Nanobody Binding at an Acidic, Proline-Lined Patch of a Peptidase A2 Domain

The target was a Peptidase A2 domain-containing protein from unclassified Chloroflexota; the A2 family consists of retropepsin-like aspartic peptidases. The binder was a nanobody. Both chains are numbered sequentially, so the nanobody numbers follow no antibody scheme.

Target sequence: MISPYSTDYFPAAPTIEVNLGLPYETFRNGLLLAFVDTGADATIVPTRYLVELDAPIDNHKYARSQWGERRMVDIYVLDIGIGDSRILSVETIGDASGEEIVLGRDVLNKLILTLNGPNQFLELRA

Starting nanobody: QVQLVESGGGLVQAEGSLRLSCLVSGDIPSNYTIGWYRQAPGKQREFVARINSYGKIVYADSVRGRFTISKDNSKKTLYLQMGSLQPEDTAVYYCRLLGRGDYWGQGTQVTVSS

Folding the sequences together gives this model.
């Protein structure tokens, strides 16, 4: 599967289309653009998508910012569809202020991805 | 802790109706989604219908118009009214609550004969 970088950003960003859904449900919503971020520990989902999915809060956890600040974050358990893969029961962080889905290492470490910066695409291998 | 107990399953002829109940007990979170899922022999468990703590209802396309989900908060009971039943509706039906954990009942068998 080939996914072009997003040129809506400078420099262009590696992105991939995903489905989000509750565990044990078929994906209902259309494909959403997600940013590939190997620097992120966890996958982050804007709360507007969580509301659309009727995803309840699963848990509250402390998370640290880059400045060492601890804050309580809400955890939402989702399945994530990427290409032909379904990644089960991902503990995602809800983000009330952001607009972008960020795929962190909790998801990325389950995939074989090649980032081709010179040609501005990524490749997902099964 | 949440416990879910289904009842109301049985054998029914095609085009018939059946009402399932799910009694919910324990420490129910204020933010949750509760619903019905089913599993036919040799198939994966599939979504049927759900209602969240705010009253928003969602149905699977295969049951829309034939099934009605409802809840009675005073009785802590979830219902599924199933109408126009067909043999393909034959499955074990599970009640599930998602919210501060993922809780399932033991299931109740529904068999639709032609």

The site posed a mixed chemical problem. The target's E25 and D54 offered negative charge, but its R28 sat close by and would repel a positive group placed carelessly. Around them lay greasy or flat surfaces: L22, P23, Y24, P56 and I57. Exposed backbone and H60 offered hydrogen bonds.

The starting nanobody met the acids with R50 and K56 in CDR2, helped by N52. From CDR1, N31 and T33 rested against P56. From CDR3, R96 reached the backbone of P23, L98 touched P56, and R100 and G101 bonded with the strand around D58. Framework residues Y37, R45, F47 and W104 covered Y24 and E25.

Every structure and every binding outcome described here was computed; none was measured. Each round tested one or two swaps on the reference, meaning the best design so far.

Round 1. Two CDR2 swaps came together: R to P at position 50 and Y to N at position 59. R50 formed salt bridges with the target's E25 and D54 and lay against L22, while Y59 only grazed R28. For this binder, the pair was predicted to hinder binding severely, and the reference stayed. The model found no trustworthy placement, so there were no new contacts to read. Proline carries no charge to answer the two acids, a likely part of the problem, though the round could not separate the swaps.

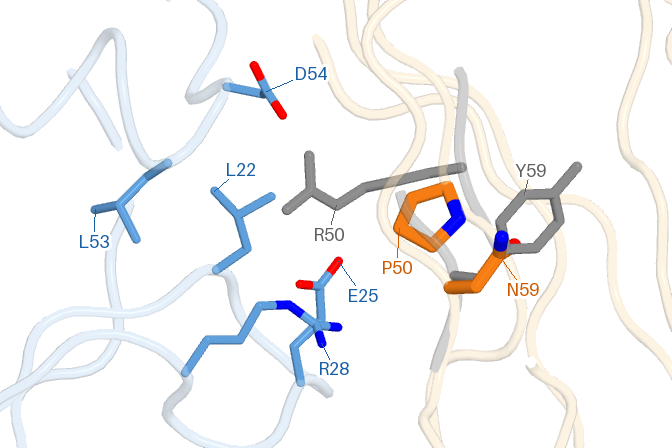
Close-up of R50P and Y59N, laid onto the earlier design's pose, with the old side chains gray, the new ones orange and target residues L22, E25, R28, L53 and D54 blue. Throughout, dashed lines are the polar contacts of just the one model drawn; a bond that most other predictions lack is treated as absent in the text.

Round 2. The next swap was R to G at position 96, in CDR3. The arginine side chain hydrogen-bonded to the backbone of the target's P23. The binder was altered by this swap, and its predicted grip on the target was thereby greatly loosened; the reference was kept. Again no reliable pose emerged. Glycine has no side chain with which to make that bond, which probably mattered.

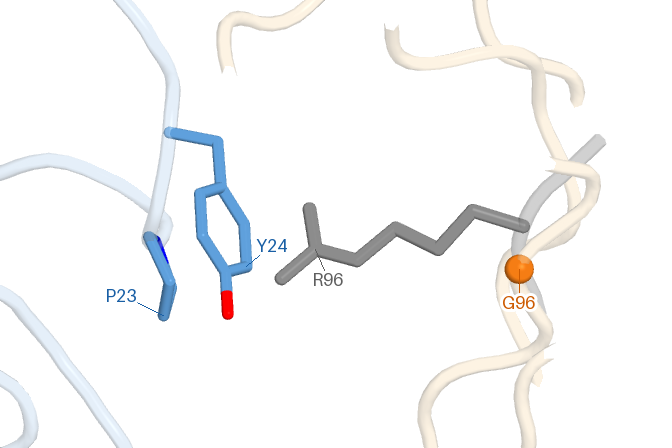
Close-up of R96G with target residues P23 and Y24.

Round 3. Here T to Y at position 33, in CDR1, was paired with Y to N at position 59. T33 rested against the target's P56; Y59 made only slight contact with R28. The interface after these swaps was plausibly less stable, by a plain margin in the prediction, and the reference did not change. The pose was too uncertain to interpret. Tyrosine is much bulkier than threonine and may not have fitted, but Y59N could have shared the blame.

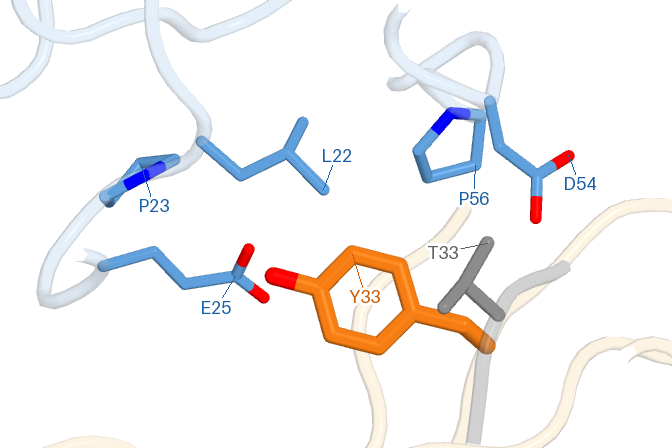
Close-up of T33Y with target residues L22, P23, E25, D54 and P56.

Round 4. Position 96 returned with R to Q, which kept a polar side chain where the arginine had bonded to the backbone of P23. Provided this swap was present, the binder's hold on the target was predicted to loosen greatly, so the reference stood. No dependable pose was available to show whether glutamine reached P23. It is shorter than arginine and uncharged, and either difference could have counted.

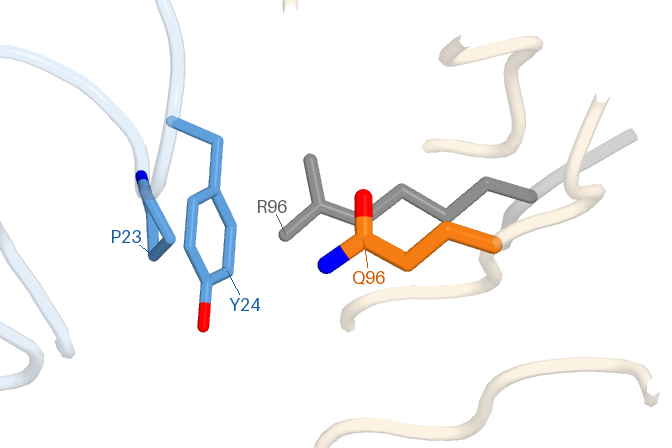
Close-up of R96Q with target residues P23 and Y24.

Round 5. Two tyrosines went in together: N to Y at position 31 in CDR1 and K to Y at position 56 in CDR2. N31 lay against the target's P56 and its side chain bonded to the backbone of I57; K56 formed a salt bridge with D54. After these swaps, the binder was predicted to bind far more loosely, and the reference was retained. The model gave no usable pose. Losing the lysine's charge opposite D54 was a plausible cost, but the two effects could not be told apart.

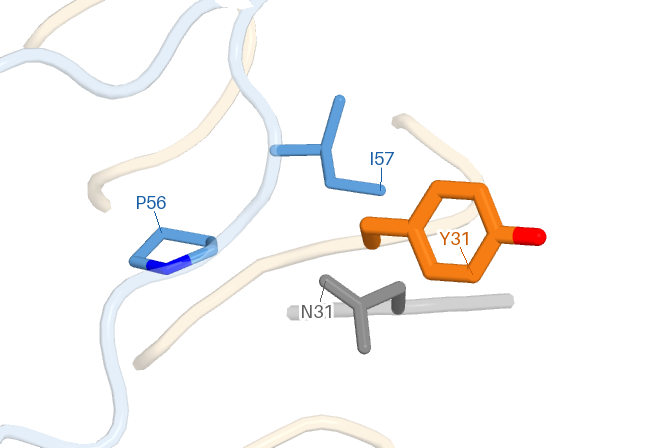
Close-up of N31Y with target residues P56 and I57.

Round 6. A conservative swap followed, V to I at position 58 in CDR2. The valine made only marginal contact with the target's R28 and D54. For this binder, the swap was predicted to be roughly binding-neutral, and it was not carried forward. The isoleucine did settle against R28, but one more carbon on a greasy side chain seems to have added little.

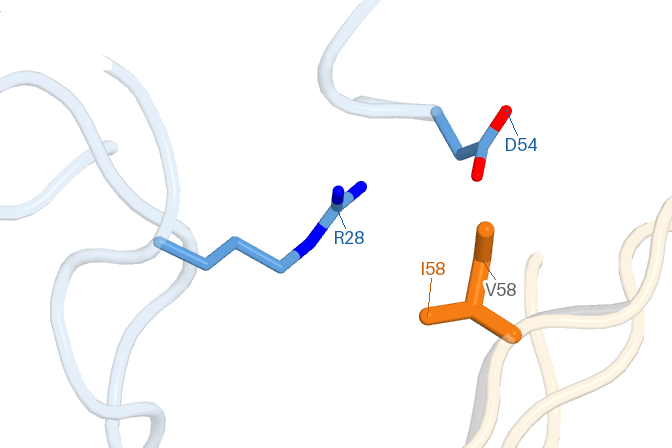
Close-up of V58I with target residues R28 and D54.

Round 7. Position 56 was tested alone, K to R. The lysine lay against the target's D54 and held it in a salt bridge. The binder was altered by this swap, and its predicted grip on the target was thereby tightened; R56 entered the reference. The arginine kept the salt bridge and added a side-chain hydrogen bond to the backbone of E52. Its larger charged group, able to form several hydrogen bonds, probably explains the gain.

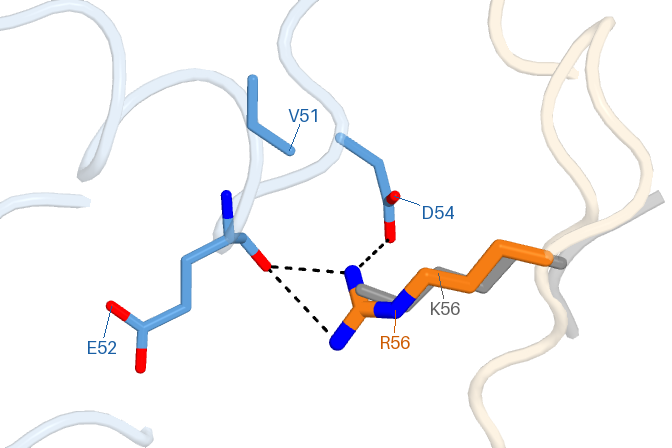
Close-up of K56R with target residues V51, E52 and D54.

Round 8. In CDR1, N was changed to D at position 31. The asparagine touched the target's P56 and bonded through its side chain to the backbone of I57. The interface after this swap was plausibly more stable, a plain gain in the prediction, and D31 joined the reference. Yet the aspartate made the same two contacts, and T33 lost a hydrogen bond to the backbone of D54. The contacts therefore do not explain the improvement.

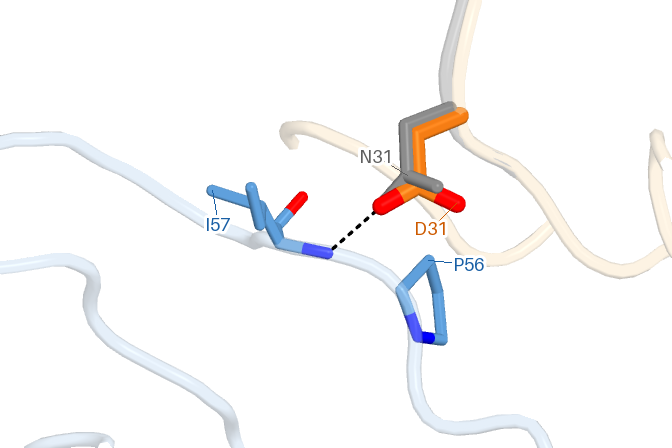
Close-up of N31D with target residues P56 and I57.

Round 9. Position 33 was revisited with T to F, this time alone. T33 rested against the target's P56. Provided this swap was present, the binder's hold on the target was predicted to loosen, and the reference stayed. The phenylalanine touched both L22 and P56, and Y37 gained contact with Y24. However, R50 lost its contact with L22, and R100 lost its backbone bond to I57. The bulky ring probably disturbed its neighbors more than it helped.

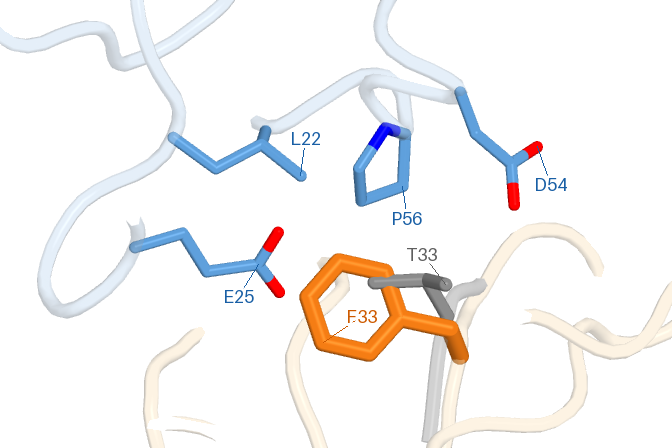
Close-up of T33F with target residues L22, E25, D54 and P56.

Round 10. The swap was Y to I at position 32, in CDR1. This tyrosine made only faint contact with the target's P56. After the swap, the binder was predicted to bind more loosely, so the reference was unchanged. The isoleucine had no lasting contact. Y37, R45 and F47 gained contacts with Y24, but D31 lost both P56 and I57, and Y37 lost its hydrogen bond to E25. Y32 may therefore have mattered mainly by supporting its neighbors.

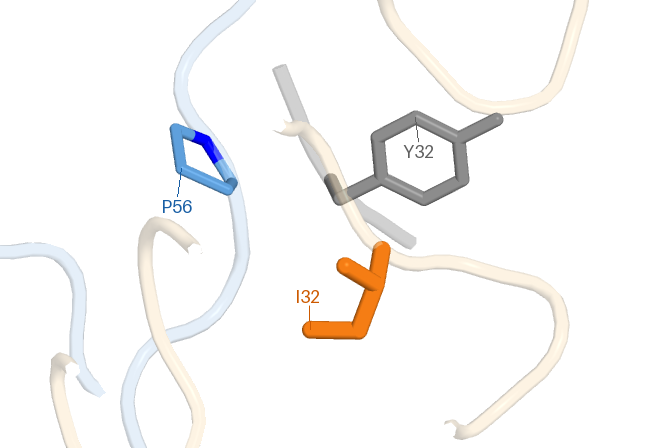
Close-up of Y32I with target residue P56.

Round 11. In CDR3, R was changed to Y at position 100. The arginine paired backbone to backbone with the target's I57 and also hydrogen-bonded to H60. For this binder, the swap was predicted to be about binding-neutral, and the reference kept its arginine. The tyrosine preserved both bonds and spread over I57, D58, N59 and H60. Its aromatic contact may simply have compensated for the lost charge.

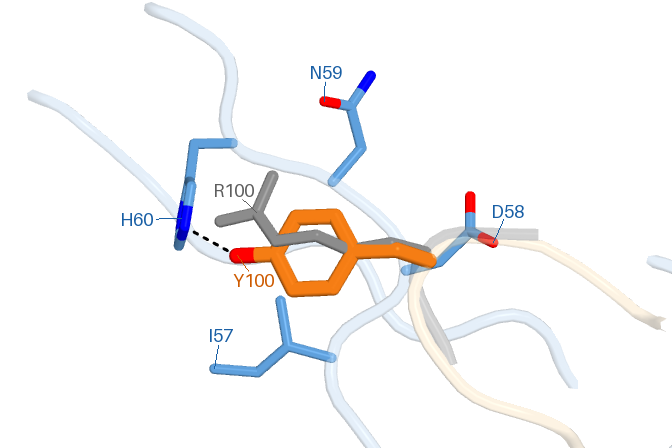
Close-up of R100Y with target residues I57, D58, N59 and H60.

Round 12. Position 50 was tested alone, R to N. The arginine bridged the target's E25 and D54 and lay against L22, despite having R28 nearby. The binder was altered by this swap, and its predicted grip on the target was thereby greatly loosened; the reference stayed. No reliable pose was returned. Asparagine is polar but neutral, so the missing positive charge is the likeliest reason.

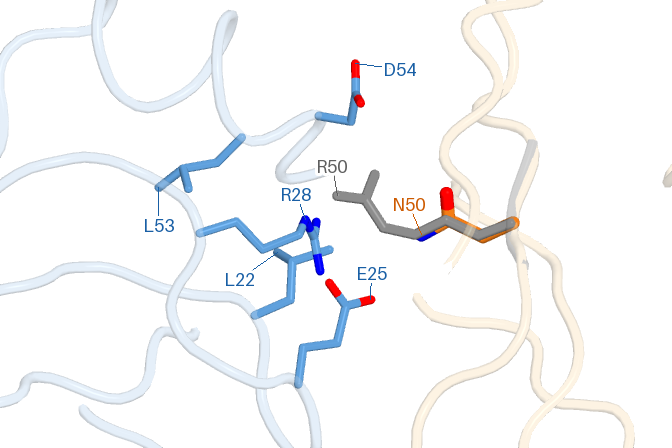
Close-up of R50N, laid onto the earlier design's pose, with target residues L22, E25, R28, L53 and D54.

Round 13. Also in CDR2, N was changed to Q at position 52. The asparagine touched the target's D54 and hydrogen-bonded to it. The interface after this swap was plausibly much less stable, and the reference was kept. The glutamine still touched D54 but bonded to its backbone instead, while R56 lost its bond to the backbone of E52. The same chemical group on a longer side chain apparently upset a close fit.

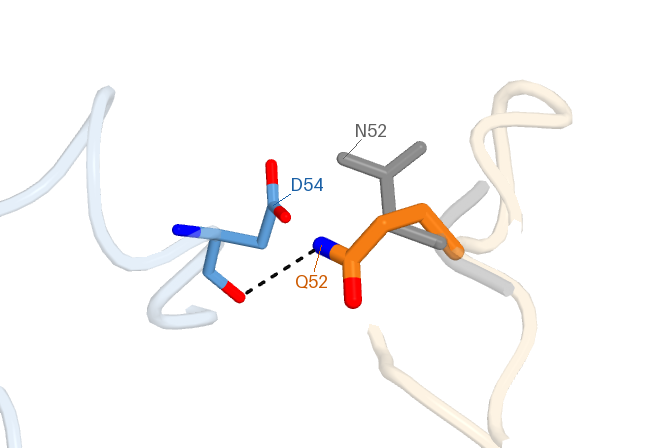
Close-up of N52Q with target residue D54.

Round 14. Position 56 came up once more, R to Y. The arginine formed a salt bridge with the target's D54 and bonded to the backbones of V51 and E52. Provided this swap was present, the binder's hold on the target was predicted to loosen, and R56 remained. The tyrosine only skimmed D54. It has no positive charge to offer an acid, the probable cause.

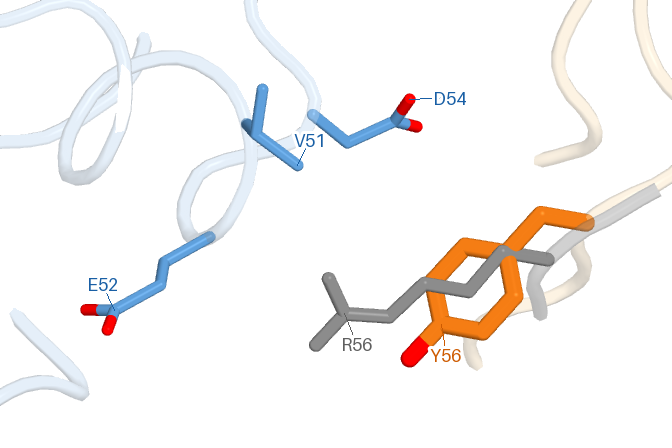
Close-up of R56Y with target residues V51, E52 and D54.

Round 15. Two CDR3 swaps were combined: L to M at position 98 and R to Y at position 100. L98 lay against the target's P56; R100 bonded to I57 and H60. After these swaps, the binder was predicted to bind tighter, and both entered the reference. M98 still touched P56, and Y100 kept its bonds while covering I57 and H60. T33, Y37 and V58 also gained contacts. Because R100Y alone had been neutral, methionine may have contributed, but it was never tested by itself.

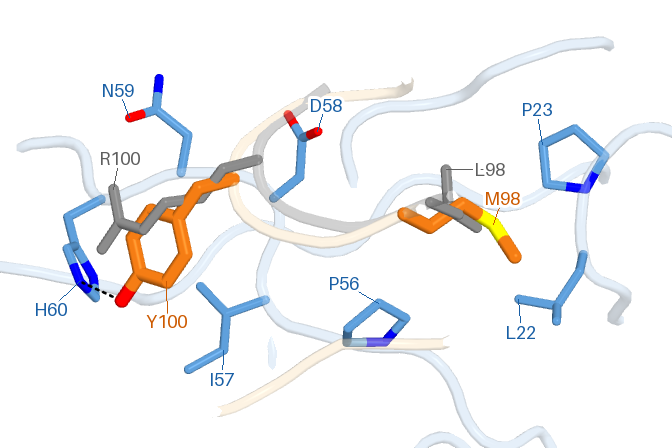
Close-up of L98M and R100Y with target residues L22, P23, P56, I57, D58, N59 and H60.

Round 16. Position 96 was tried with R to F. The arginine still bonded to the backbone of the target's P23. For this binder, the swap was predicted to hinder binding strongly, and the reference stayed. The phenylalanine found no stable contact. M98 moved onto P23, but Y37 lost its bond to E25, and the binder's D102 came near the target's D58, where like charges repel. An aromatic ring evidently could not replace arginine's polar reach.

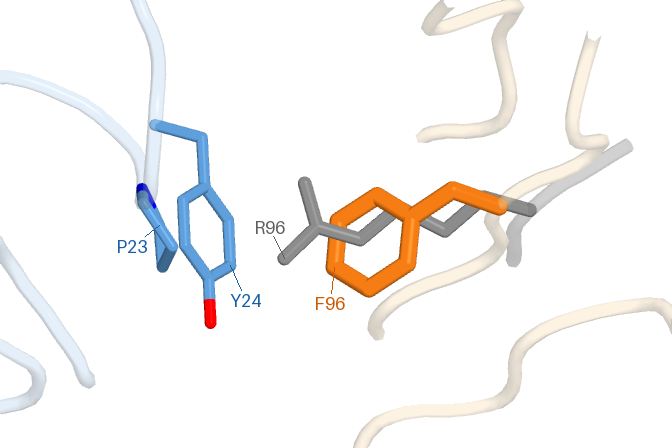
Close-up of R96F with target residues P23 and Y24.

Round 17. At position 58, V was changed to Q. The valine now rested against the target's R28. The binder was altered by this swap, and its predicted grip on the target was thereby greatly loosened; the reference was unchanged. The glutamine made no lasting contact, the whole pose shifted, and Y37 and R50 lost contacts with Y24 and E25. A longer, polar side chain seems poorly suited to this spot.

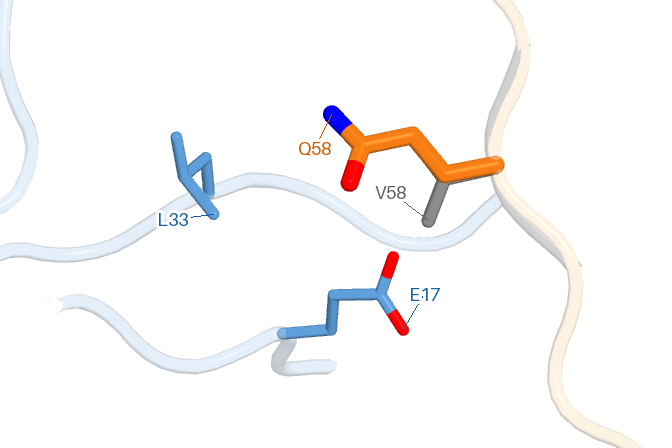
Close-up of V58Q, with the old binder laid onto the new pose and target residues E17 and L33.

Round 18. Two tyrosines were replaced together: Y to I at position 32 and Y to I at position 100. Y32 barely reached the target's P56, while Y100 covered I57 and H60 and hydrogen-bonded to H60. The interface after these swaps was plausibly much less stable, and the reference stayed. No dependable pose was available. Isoleucine cannot make the side-chain bond to H60, which may have added to the harm already predicted for Y32I.

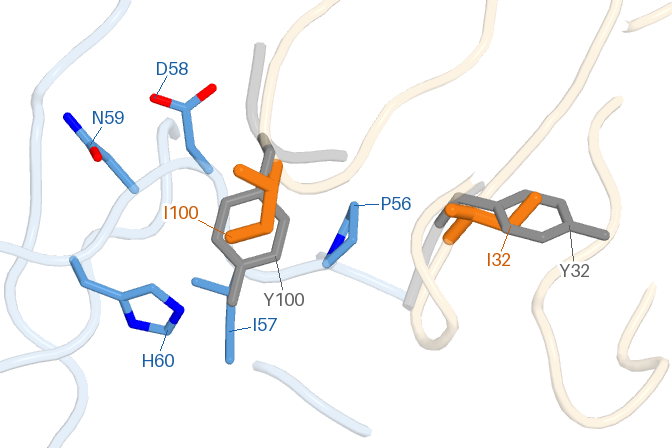
Close-up of Y32I and Y100I with target residues P56, I57, D58, N59 and H60.

Round 19. The swap was M to Y at position 98. The methionine lay against the target's P56. Provided this swap was present, the binder's hold on the target was predicted to loosen greatly, and M98 was kept. The tyrosine still touched P56, but T33 lost its contact there and R50 lost its contact with D54. The larger, rigid ring probably crowded its surroundings.

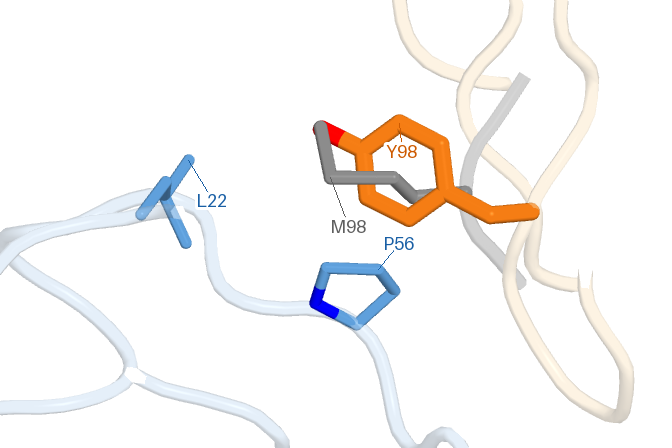
Close-up of M98Y with target residues L22 and P56.

The overall best design was the reference set in round 15, carrying N31D, K56R, L98M and R100Y. It was predicted to bind far better than the starting nanobody.

Final nanobody: QVQLVESGGGLVQAEGSLRLSCLVSGDIPSDYTIGWYRQAPGKQREFVARINSYGRIVYADSVRGRFTISKDNSKKTLYLQMGSLQPEDTAVYYCRLMGYGDYWGQGTQVTVSS

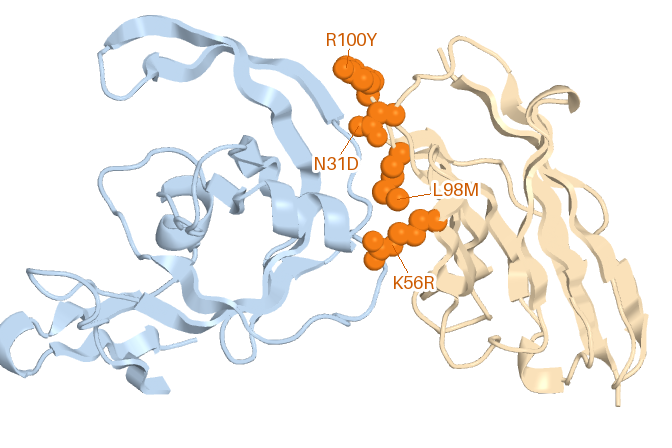
The whole final complex, with the target pale blue, the binder pale orange and the side chains that differ from the start as orange spheres.

What this target wants from a binder, as far as the predictions favor anything, is positive charge in CDR2. Arginine at position 50 answered E25 and D54, and neither proline (tested alongside Y59N) nor asparagine could stand in for it. Position 56 also favored arginine over lysine, and tyrosine did worse there. Between them, N52 needed to stay short and polar.

In CDR3, position 96 favored arginine: glycine, glutamine and phenylalanine were all predicted to be much worse. Position 98 favored a flexible, greasy side chain against P56, with methionine chosen only alongside Y100, and tyrosine was a poor fit. Position 100 accepted arginine or tyrosine, both of which bonded to H60; isoleucine failed there, but only in company with Y32I.

In CDR1, aspartate was favored at position 31 for reasons the contacts leave open. Threonine at 33 was better left small, and tyrosine at 32 better left alone. Position 58 accepted valine or isoleucine but not glutamine. The framework contacts of Y37, F47 and W104 with Y24 and E25 were never tested by substitution, so their importance remains an assumption.

The predictions therefore advise against removing positive charge opposite the acids, forcing aromatic rings in beside P56 at positions 33 or 98, and judging a swap only by the contacts it gains. Several swaps here gained contacts and still lost ground.